The target is a eukaryotic glutathione peroxidase.

Target sequence: MAAKDAVESKIASGKHVVVFSKSYCPYCSKTKSLLKELGVDFDVYELDTMDEGSDWQAYLGDKTGQRTVPSVFIGGKHIGGNSDLQALHKSGDLKKLLA

Starting minibinder sequence: SREDVEFYKLVVRDYVNQLRVTRRLGKQGKISKKEVKDILQDAKDWLNEGLRETNELIGEEPTEELRTIKRQMYETLELVKKVLEEVIINN

Predicted starting complex, target first:
């Protein structure tokens, strides 16, 4: 219950782009680097540094079907992980979602 | 394509480095055995996904570069599994 409310609040009330991440994850680093390169303003939640991190990750898995990080939301919609974001960038569709 | 090849080459390099650093930090006690296990379990899941993606690319456009990447991913995955077993067994 606490994790659901907290995660949903960040997705709904935070920046347009929200990334759930772990500080040691190379795919998370690549995701953050792409967003920075594109000049995107985004929120990052480093789950490995948070007491609630495991509970948030479990909820994200239940919500989205994806337990792994990075877990990216744009406009409240779950985009997926690094490979999904990179694919949208290569196709030009990411620019449209960010508009 | 060449862009896909370069991307997966960098990913393999990054996971090989992550394994080396994580194992070293775990042995030094700078990260906990739980943290080592969590990091390597994540790497295992990502490498399995990367192998599936690489197999799909090979099925579409077989090249020696893609086969080399697949071999490197598989070797890295097997080493991750071995280190995970060492952490589990030695606990």
């Amino acid at each position: 219950m606490a994790a659901k409310d907290a995660v949903e609040s960040k997705i709904a009330s935070g920046k347009h782009v929200v990334v759930f991440s772990k500080s040691y994850c190379p795919y998370c680093s690549k995701t953050k680097s792409l967003l920075k390169e594109l000049g995107v303003d985004f929120d990052v939640y480093e789950l490995d540094t948070m007491d609630e991190g495991s509970d948030w990750q479990a909820y994200l898995g239940d919500k989205t079907g994806q337990r792994t990080v990075p877990s990216v939301f744009i406009g409240g919609k779950h985009i997926g992980g690094n490979s999904d974001l990179q694919a949208l960038h290569k196709s030009g569709d990411l620019k449209k979602l960010l508009a | 394509s060449r862009e896909d090849v370069e991307f997966y080459k960098l990913v393999v390099r990054d996971y090989v480095n992550q394994l080396r650093v994580t194992r070293r930090l775990g042995k030094q006690g700078k990260i906990s055995k739980k943290e080592v296990k969590d990091i390597l379990q994540d790497a295992k899941d990502w490498l399995n996904e990367g192998l599936r993606e690489t197999n799909e690319l090979i099925g579409e456009e077989p090249t020696e570069e893609l086969r080399t990447i697949k071999r490197q991913m598989y070797e890295t995955l097997e080493l991750v599994k071995k280190v995970l077993e060492e952490v589990i067994i030695n606990n």

All structures and outcomes here come from computational predictions of the interface, not from measurements.

What does Asp42→Ile do in the binder's second helix?

It is predicted to weaken binding. Asp42 forms a salt bridge with target Lys22 and a hydrogen bond to target Tyr24, and an isoleucine side chain can make neither. The variant cannot be placed reliably on the target, and the starting design remains the parent, the design on which the next step builds.

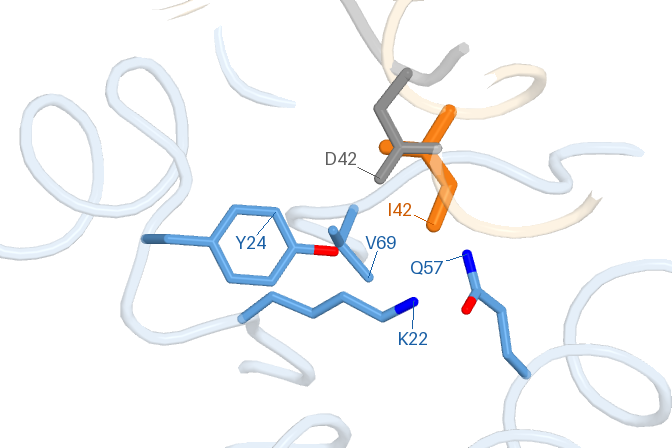
Asp42→Ile, with the old side chain in gray, the new one in orange, and target Lys22, Tyr24, Gln57 and Val69 in blue. In every panel, a dashed line is a polar contact in that particular model; the text follows the consensus of the predictions, so the two can differ.

How does the pair Asp14→Ile/Asp42→Met fare?

It ranks lower than the parent. Asp14, in the binder's first helix, rests against target Pro26, while methionine at 42 has no charge to offer target Lys22. The lost salt bridge may contribute, but the variant's placement is uncertain and the two effects cannot be separated.

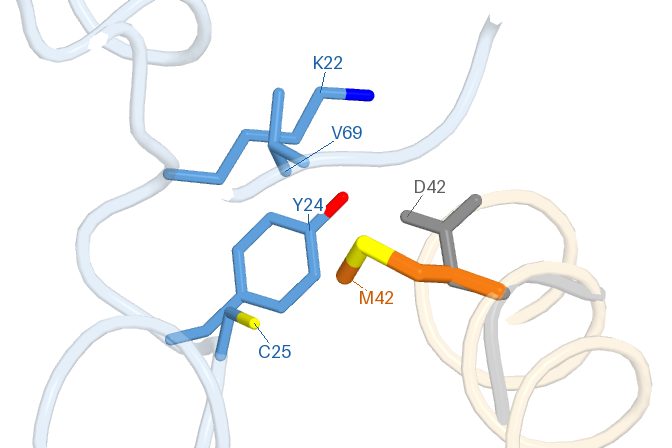
Asp42→Met, overlaid on the parent's pose, near target Lys22 and Tyr24.

Does Pro62→Asp, in a binder loop, make a difference?

The substitution is predicted to be harmless, but brings no gain and is not kept. Neither residue makes a lasting contact with the target. Elsewhere, binder Trp46 picks up a contact with target Tyr24, to no evident effect.

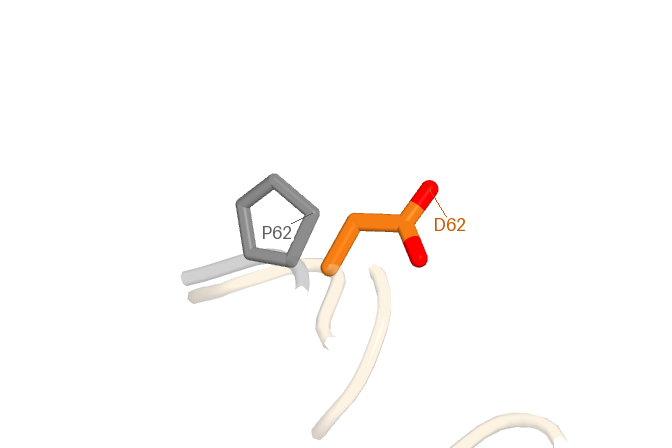
Pro62→Asp, with no target residue near enough to be drawn.

What about Trp46→Asp in the second helix?

Predicted affinity rises sharply, and this variant becomes the parent. The tryptophan lies against target Cys25, Tyr27 and Val69 and hydrogen bonds to the Val69 backbone. Aspartate keeps only the Tyr27 contact, while binder Val11 now reaches target Lys30. These contacts do not readily explain so large a gain; perhaps the bulky indole crowds the site.

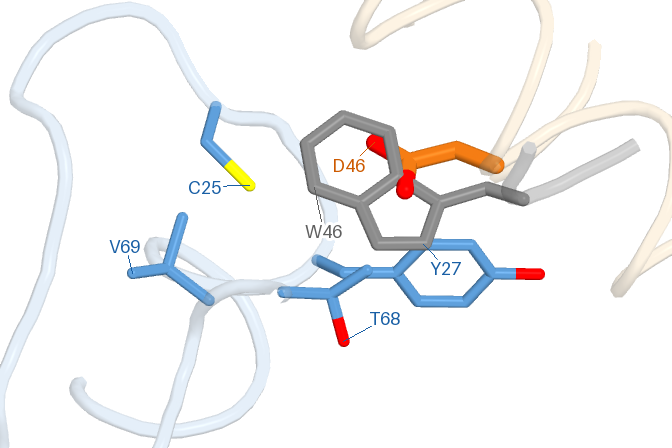
Trp46→Asp beside target Cys25, Tyr27, Thr68 and Val69.

What follows from Val11→Lys/Glu49→Thr?

The design ranks far lower. In the parent, Val11 sits against target Tyr27 and Lys30, whereas Glu49 only grazes target Ser83. A lysine at 11 could spoil that packing and repel Lys30, but no dependable pose emerges, and neither substitution is tested alone.

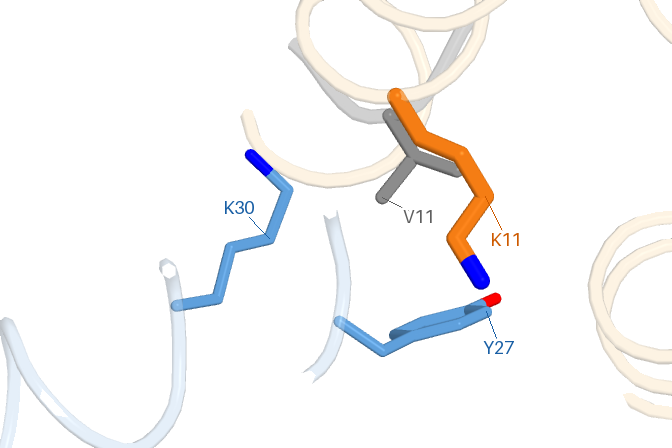
Val11→Lys, overlaid on the parent's pose, with target Tyr27 and Lys30.

Does lengthening the acid with Asp46→Glu matter?

Predicted affinity hardly moves, and the parent keeps aspartate. Both side chains lean on target Tyr27, so there seems to be room for an extra methylene but no reward for it.

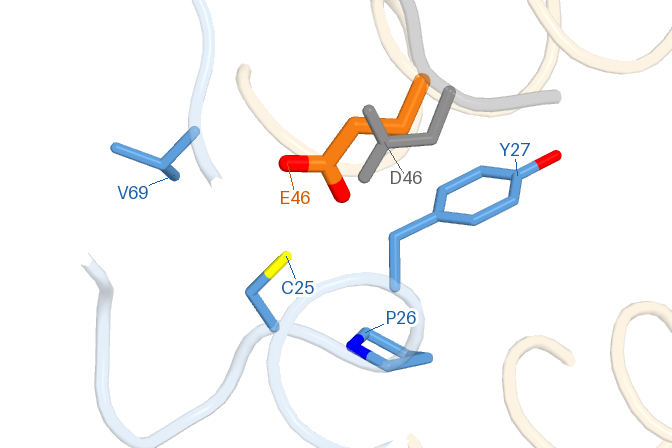
Asp46→Glu near target Cys25, Pro26, Tyr27 and Val69.

How does Asp42→Ser compare with the parent?

It ranks lower. Serine still touches target Tyr24, but loses the hydrogen bond to it and the salt bridge with target Lys22. Together with the isoleucine result, this suggests that the position needs its carboxylate, and that being small and polar is not enough.

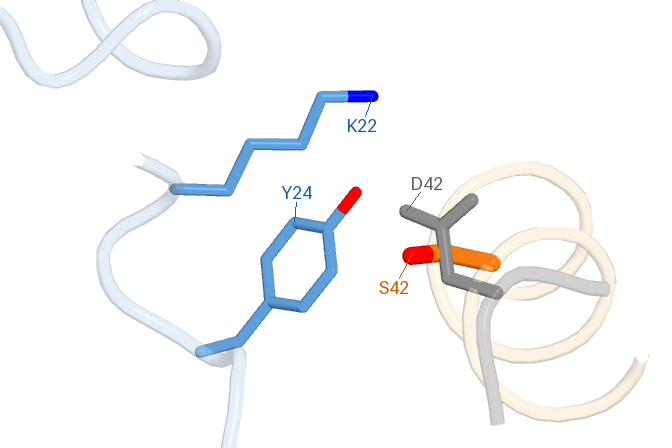
Asp42→Ser with target Lys22 and Tyr24.

What happens when Asp14→Lys reverses a charge in the first helix?

Predicted affinity falls steeply. In this parent, Asp14 touches target Pro26 and pairs with target Lys30; lysine retains only the proline contact. The binder shifts, bringing its Phe7 and Val11 onto Pro26, breaking the salt bridge from its Asp4 to target Lys90, and parting its Tyr15 from target Tyr27. Repulsion from Lys30 is a plausible contributor.

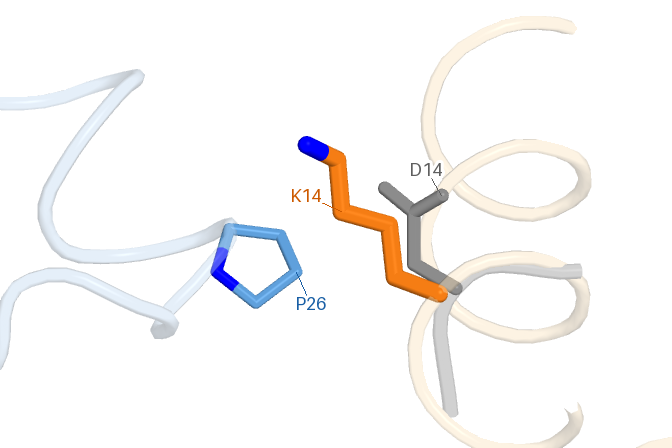
Asp14→Lys by target Pro26, with the parent superimposed on the new pose.

And Asp14→Ile/Glu53→Val, one substitution in each contacting helix?

This step is predicted to be harmful. Isoleucine stays on target Pro26 without the salt bridge to Lys30, and the binder shifts in much the same way. Valine at 53 gives up the glutamate's hydrogen bond to target Ser83 and finds no stable partner. Either substitution could be responsible.

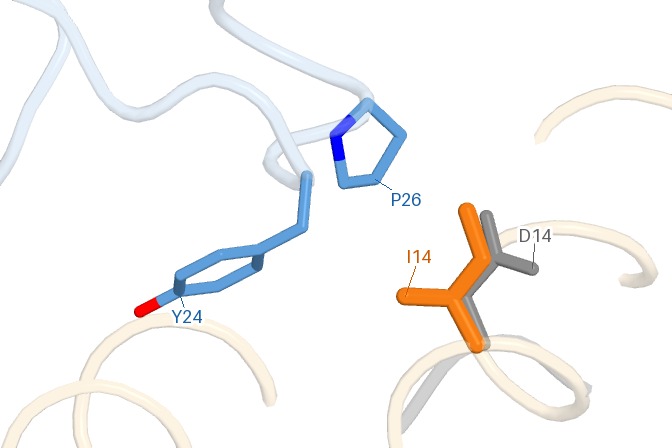
Asp14→Ile near target Tyr24 and Pro26, with the parent superimposed on the new pose.

Where does Asp14→Ser rank?

It comes out about level with the parent and is not carried forward. Serine keeps the contact with target Pro26 and loses the pairing with target Lys30. As the binder shifts, its Phe7, Leu10 and Val11 gather around Pro26, which may offset that loss and the broken salt bridge between its Asp4 and target Lys90.

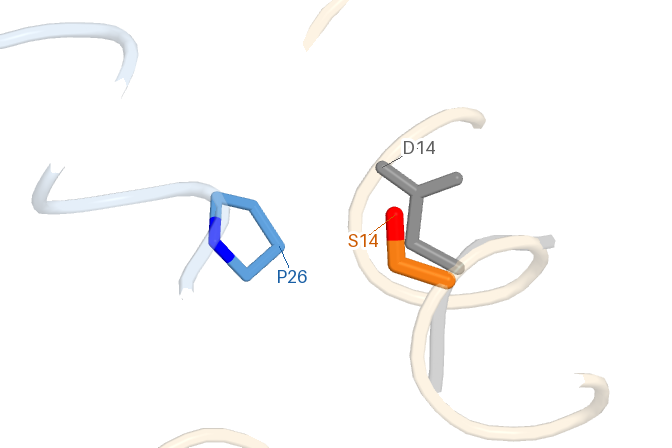
Asp14→Ser at target Pro26, with the parent aligned to the new pose.

What is the effect of Leu10→Lys, a helical turn away?

Binding is predicted to weaken. The leucine only brushes target Lys30, and the lysine makes no consistent contact. The pose nevertheless moves, separating binder Asp14 from target Pro26 and binder Val11 from target Lys30. A positive charge near Lys30 may be unfavorable even at the edge of the interface.

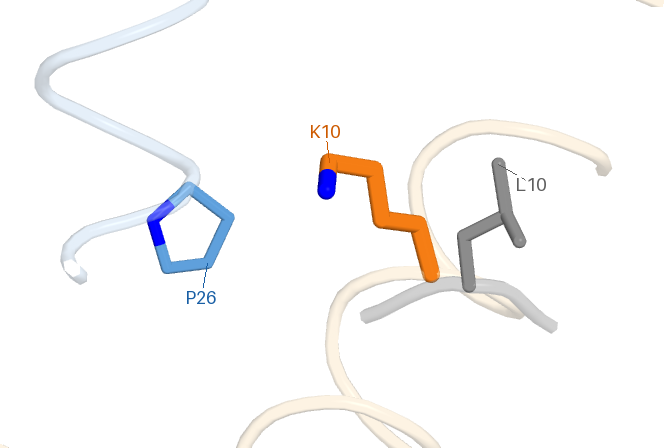
Leu10→Lys and target Pro26, with the parent aligned to the new pose.

How does the design respond to Asp14→Thr?

It ranks higher and becomes the parent. As with serine, the residue stays on target Pro26, joined there by binder Phe7, Leu10 and Val11, while the salt bridges to target Lys30 and Lys90 disappear. Similar shifts accompany lysine and isoleucine at 14, so movement alone cannot explain the gain. Threonine may fit the proline ring well because it offers a methyl group while remaining compact and uncharged.

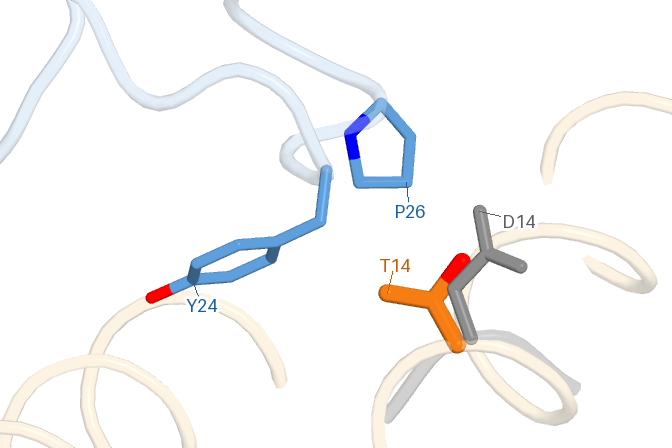
Asp14→Thr near target Tyr24 and Pro26, with the parent overlaid on the new pose.

What comes of exchanging two acids for hydrophobic residues in Asp46→Ile/Glu53→Leu?

The pair is predicted to weaken binding greatly. Isoleucine keeps the contact with target Tyr27 and adds target Thr68. In the current parent, however, Glu53 both lies against Tyr27 and hydrogen bonds to it, and leucine scarcely reaches it. Tyr27 also loses its contact with binder Glu49 and its hydrogen bond to the backbone of binder Gly50. Loosening this hold on the tyrosine is a likely cost, though neither substitution is isolated.

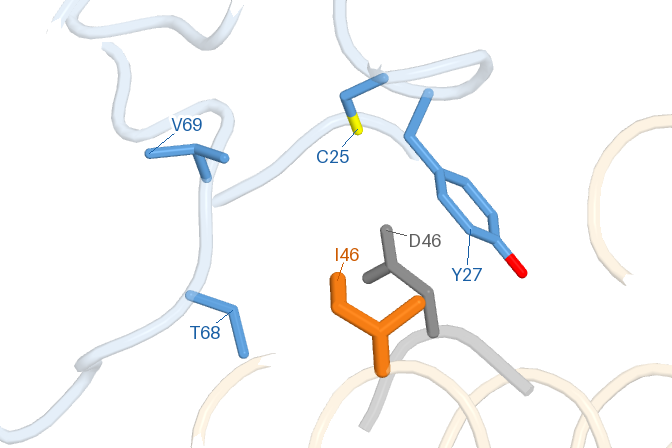
Asp46→Ile among target Cys25, Tyr27, Thr68 and Val69.

What does Tyr15→Gln do in the first helix?

It sends the design far down the ranking. The binder's tyrosine lies against target Tyr24 and Pro26, and glutamine holds on to neither. A broad aromatic ring probably covers these two target rings in a way that a flexible amide cannot.

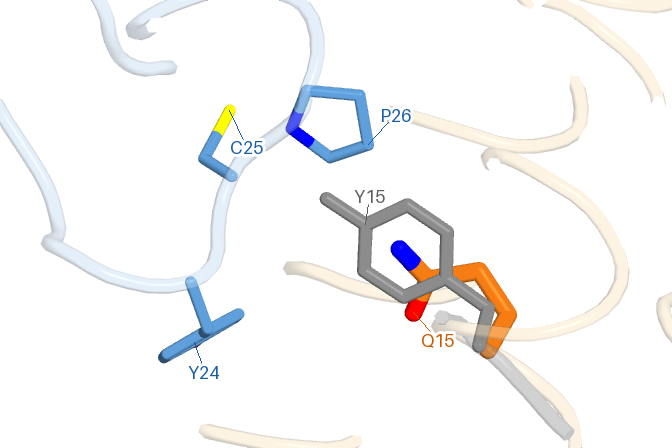
Tyr15→Gln beside target Tyr24, Cys25 and Pro26.

How does Glu53→His turn out?

Predicted affinity drops a long way. Histidine only skims target Ser83, leaving target Tyr27 without the glutamate's packing or hydrogen bond, and binder Glu49 loses touch with that ring too. New contacts to Tyr27 from binder Tyr8 and the Asp46 backbone apparently do not compensate. As a single substitution, this is the clearest evidence that Glu53 matters.

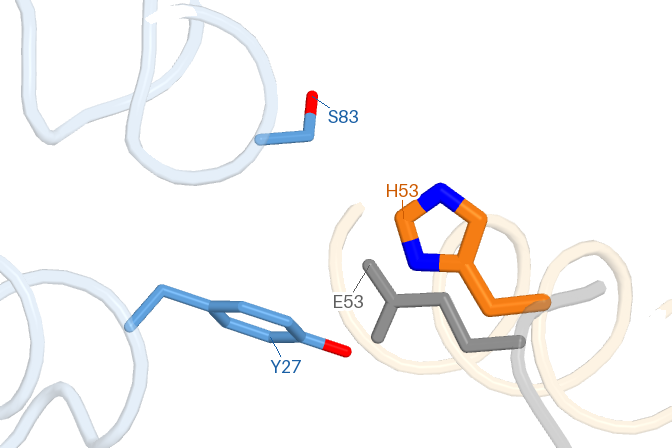
Glu53→His with target Tyr27 and Ser83.

What do two leucines, Gln18→Leu/Glu49→Leu, change?

Together they are predicted to strengthen binding, and both pass into the new parent. The partners stay the same: position 18 rests on target Tyr24 and position 49 on target Tyr27. Leucine plausibly suits these aromatic rings better than a polar side chain does, although the share of each substitution is unknown.

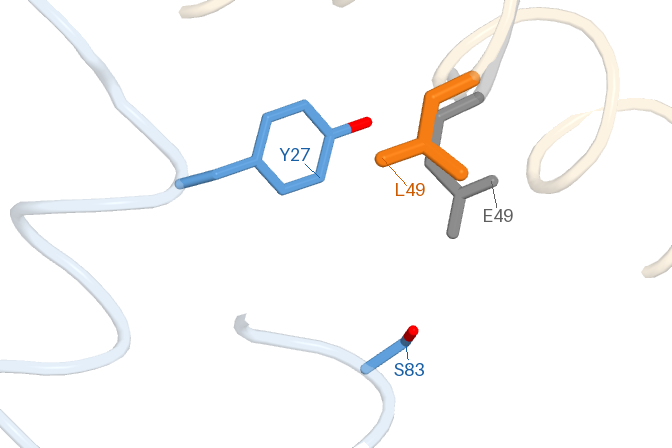
Glu49→Leu near target Tyr27 and Ser83.

Does Asp38→Glu, in the second helix, move the ranking?

The rank is essentially unchanged, so Asp38 stays. Either acid hydrogen bonds to target Ser54. With glutamate, binder Lys34 loses its own bond to that serine, at no apparent net cost.

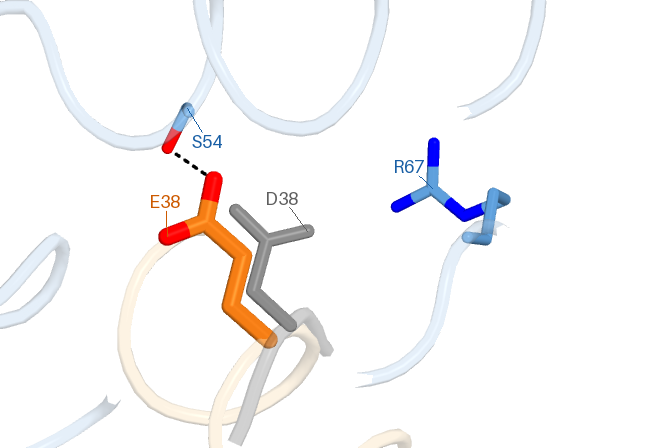
Asp38→Glu with target Ser54 and Arg67.

What about the combination Asp46→Glu/Glu53→Ile?

It is predicted to be very harmful. Residue 46 leaves target Tyr27 for target Thr68 and a hydrogen bond to the Val69 backbone, while isoleucine at 53 hardly meets Tyr27 and cannot hydrogen bond to it. Binder Tyr15 also comes away from target Tyr24 and Pro26. Since Asp46→Glu alone is neutral in an earlier parent, the loss of Glu53 is the likelier cause, though that parent has a different pose.

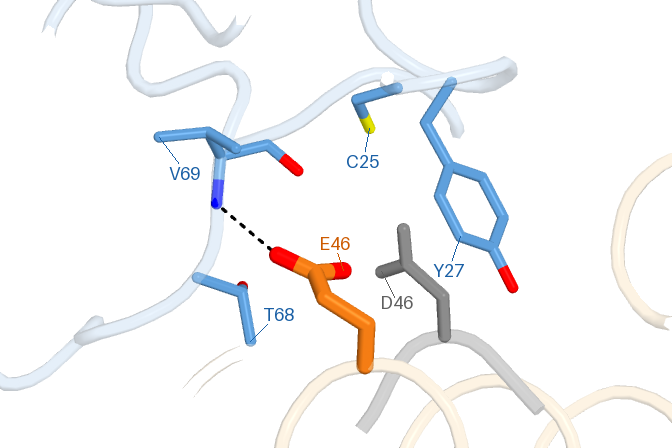
Asp46→Glu beside target Cys25, Tyr27, Thr68 and Val69.

How does Tyr8→Leu/Leu84→Tyr, in the first and third helices, compare?

Predicted affinity rises, and both substitutions are kept. Position 8 only grazes target Tyr27 before and after, and position 84 has no persistent target contact. Elsewhere, target Arg67 gains packing from binder Gln41 and a salt bridge with binder Asp45. The effect may be indirect, as the substituted residues' own contacts do not explain it.

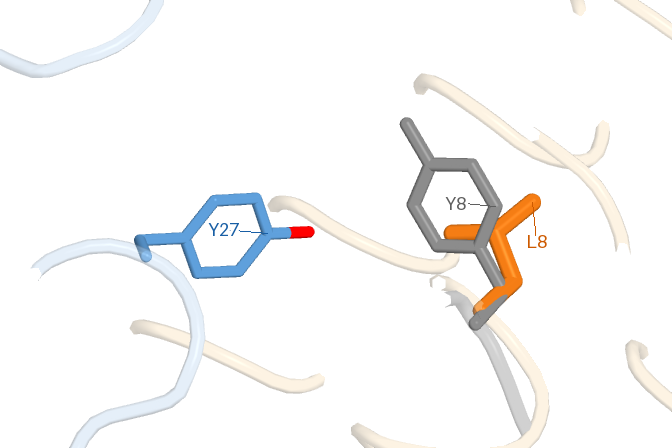
Tyr8→Leu near target Tyr27.

Which design ranks highest overall?

It is the one carrying Tyr8→Leu/Asp14→Thr/Gln18→Leu/Trp46→Asp/Glu49→Leu/Leu84→Tyr. It ranks far above the start, and its interface is predicted with confidence.

Final sequence: SREDVEFLKLVVRTYVNLLRVTRRLGKQGKISKKEVKDILQDAKDDLNLGLRETNELIGEEPTEELRTIKRQMYETLELVKKVYEEVIINN

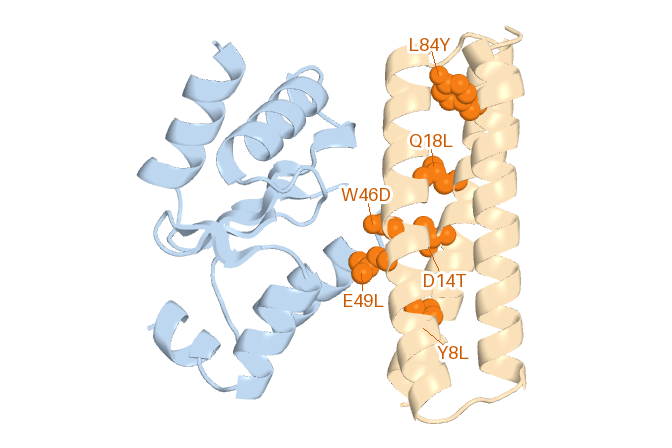
The final complex, with the target in pale blue, the binder in pale orange and the side chains that differ from the start as orange spheres.

What does this target want from a binder?

The predictions favor two helices that enclose target Tyr24, Pro26 and Tyr27. On the binder's first helix, that means nonpolar Phe7 and Val11 over Pro26 and Tyr27, a compact threonine at 14 against Pro26, and an aromatic ring at 15 spanning Tyr24 and Pro26. Leucines at binder positions 18 and 49, favored as a pair, cover the two target tyrosines.

On the second helix, the predictions favor well-placed acids: Asp42 for target Lys22 and Tyr24, Glu53 for target Tyr27, and an acid in preference to tryptophan at 46. The backbone of binder Gly50 adds a hydrogen bond to Tyr27, binder Lys34 and Asp38 bond to target Ser54, and binder Gln41 and Asp45 meet target Arg67.

The predictions argue against replacing binder Asp42, Glu53 or Tyr15, and against placing lysine on the first helix near target Lys30. They also caution against choosing a large side chain just because it touches more of the target.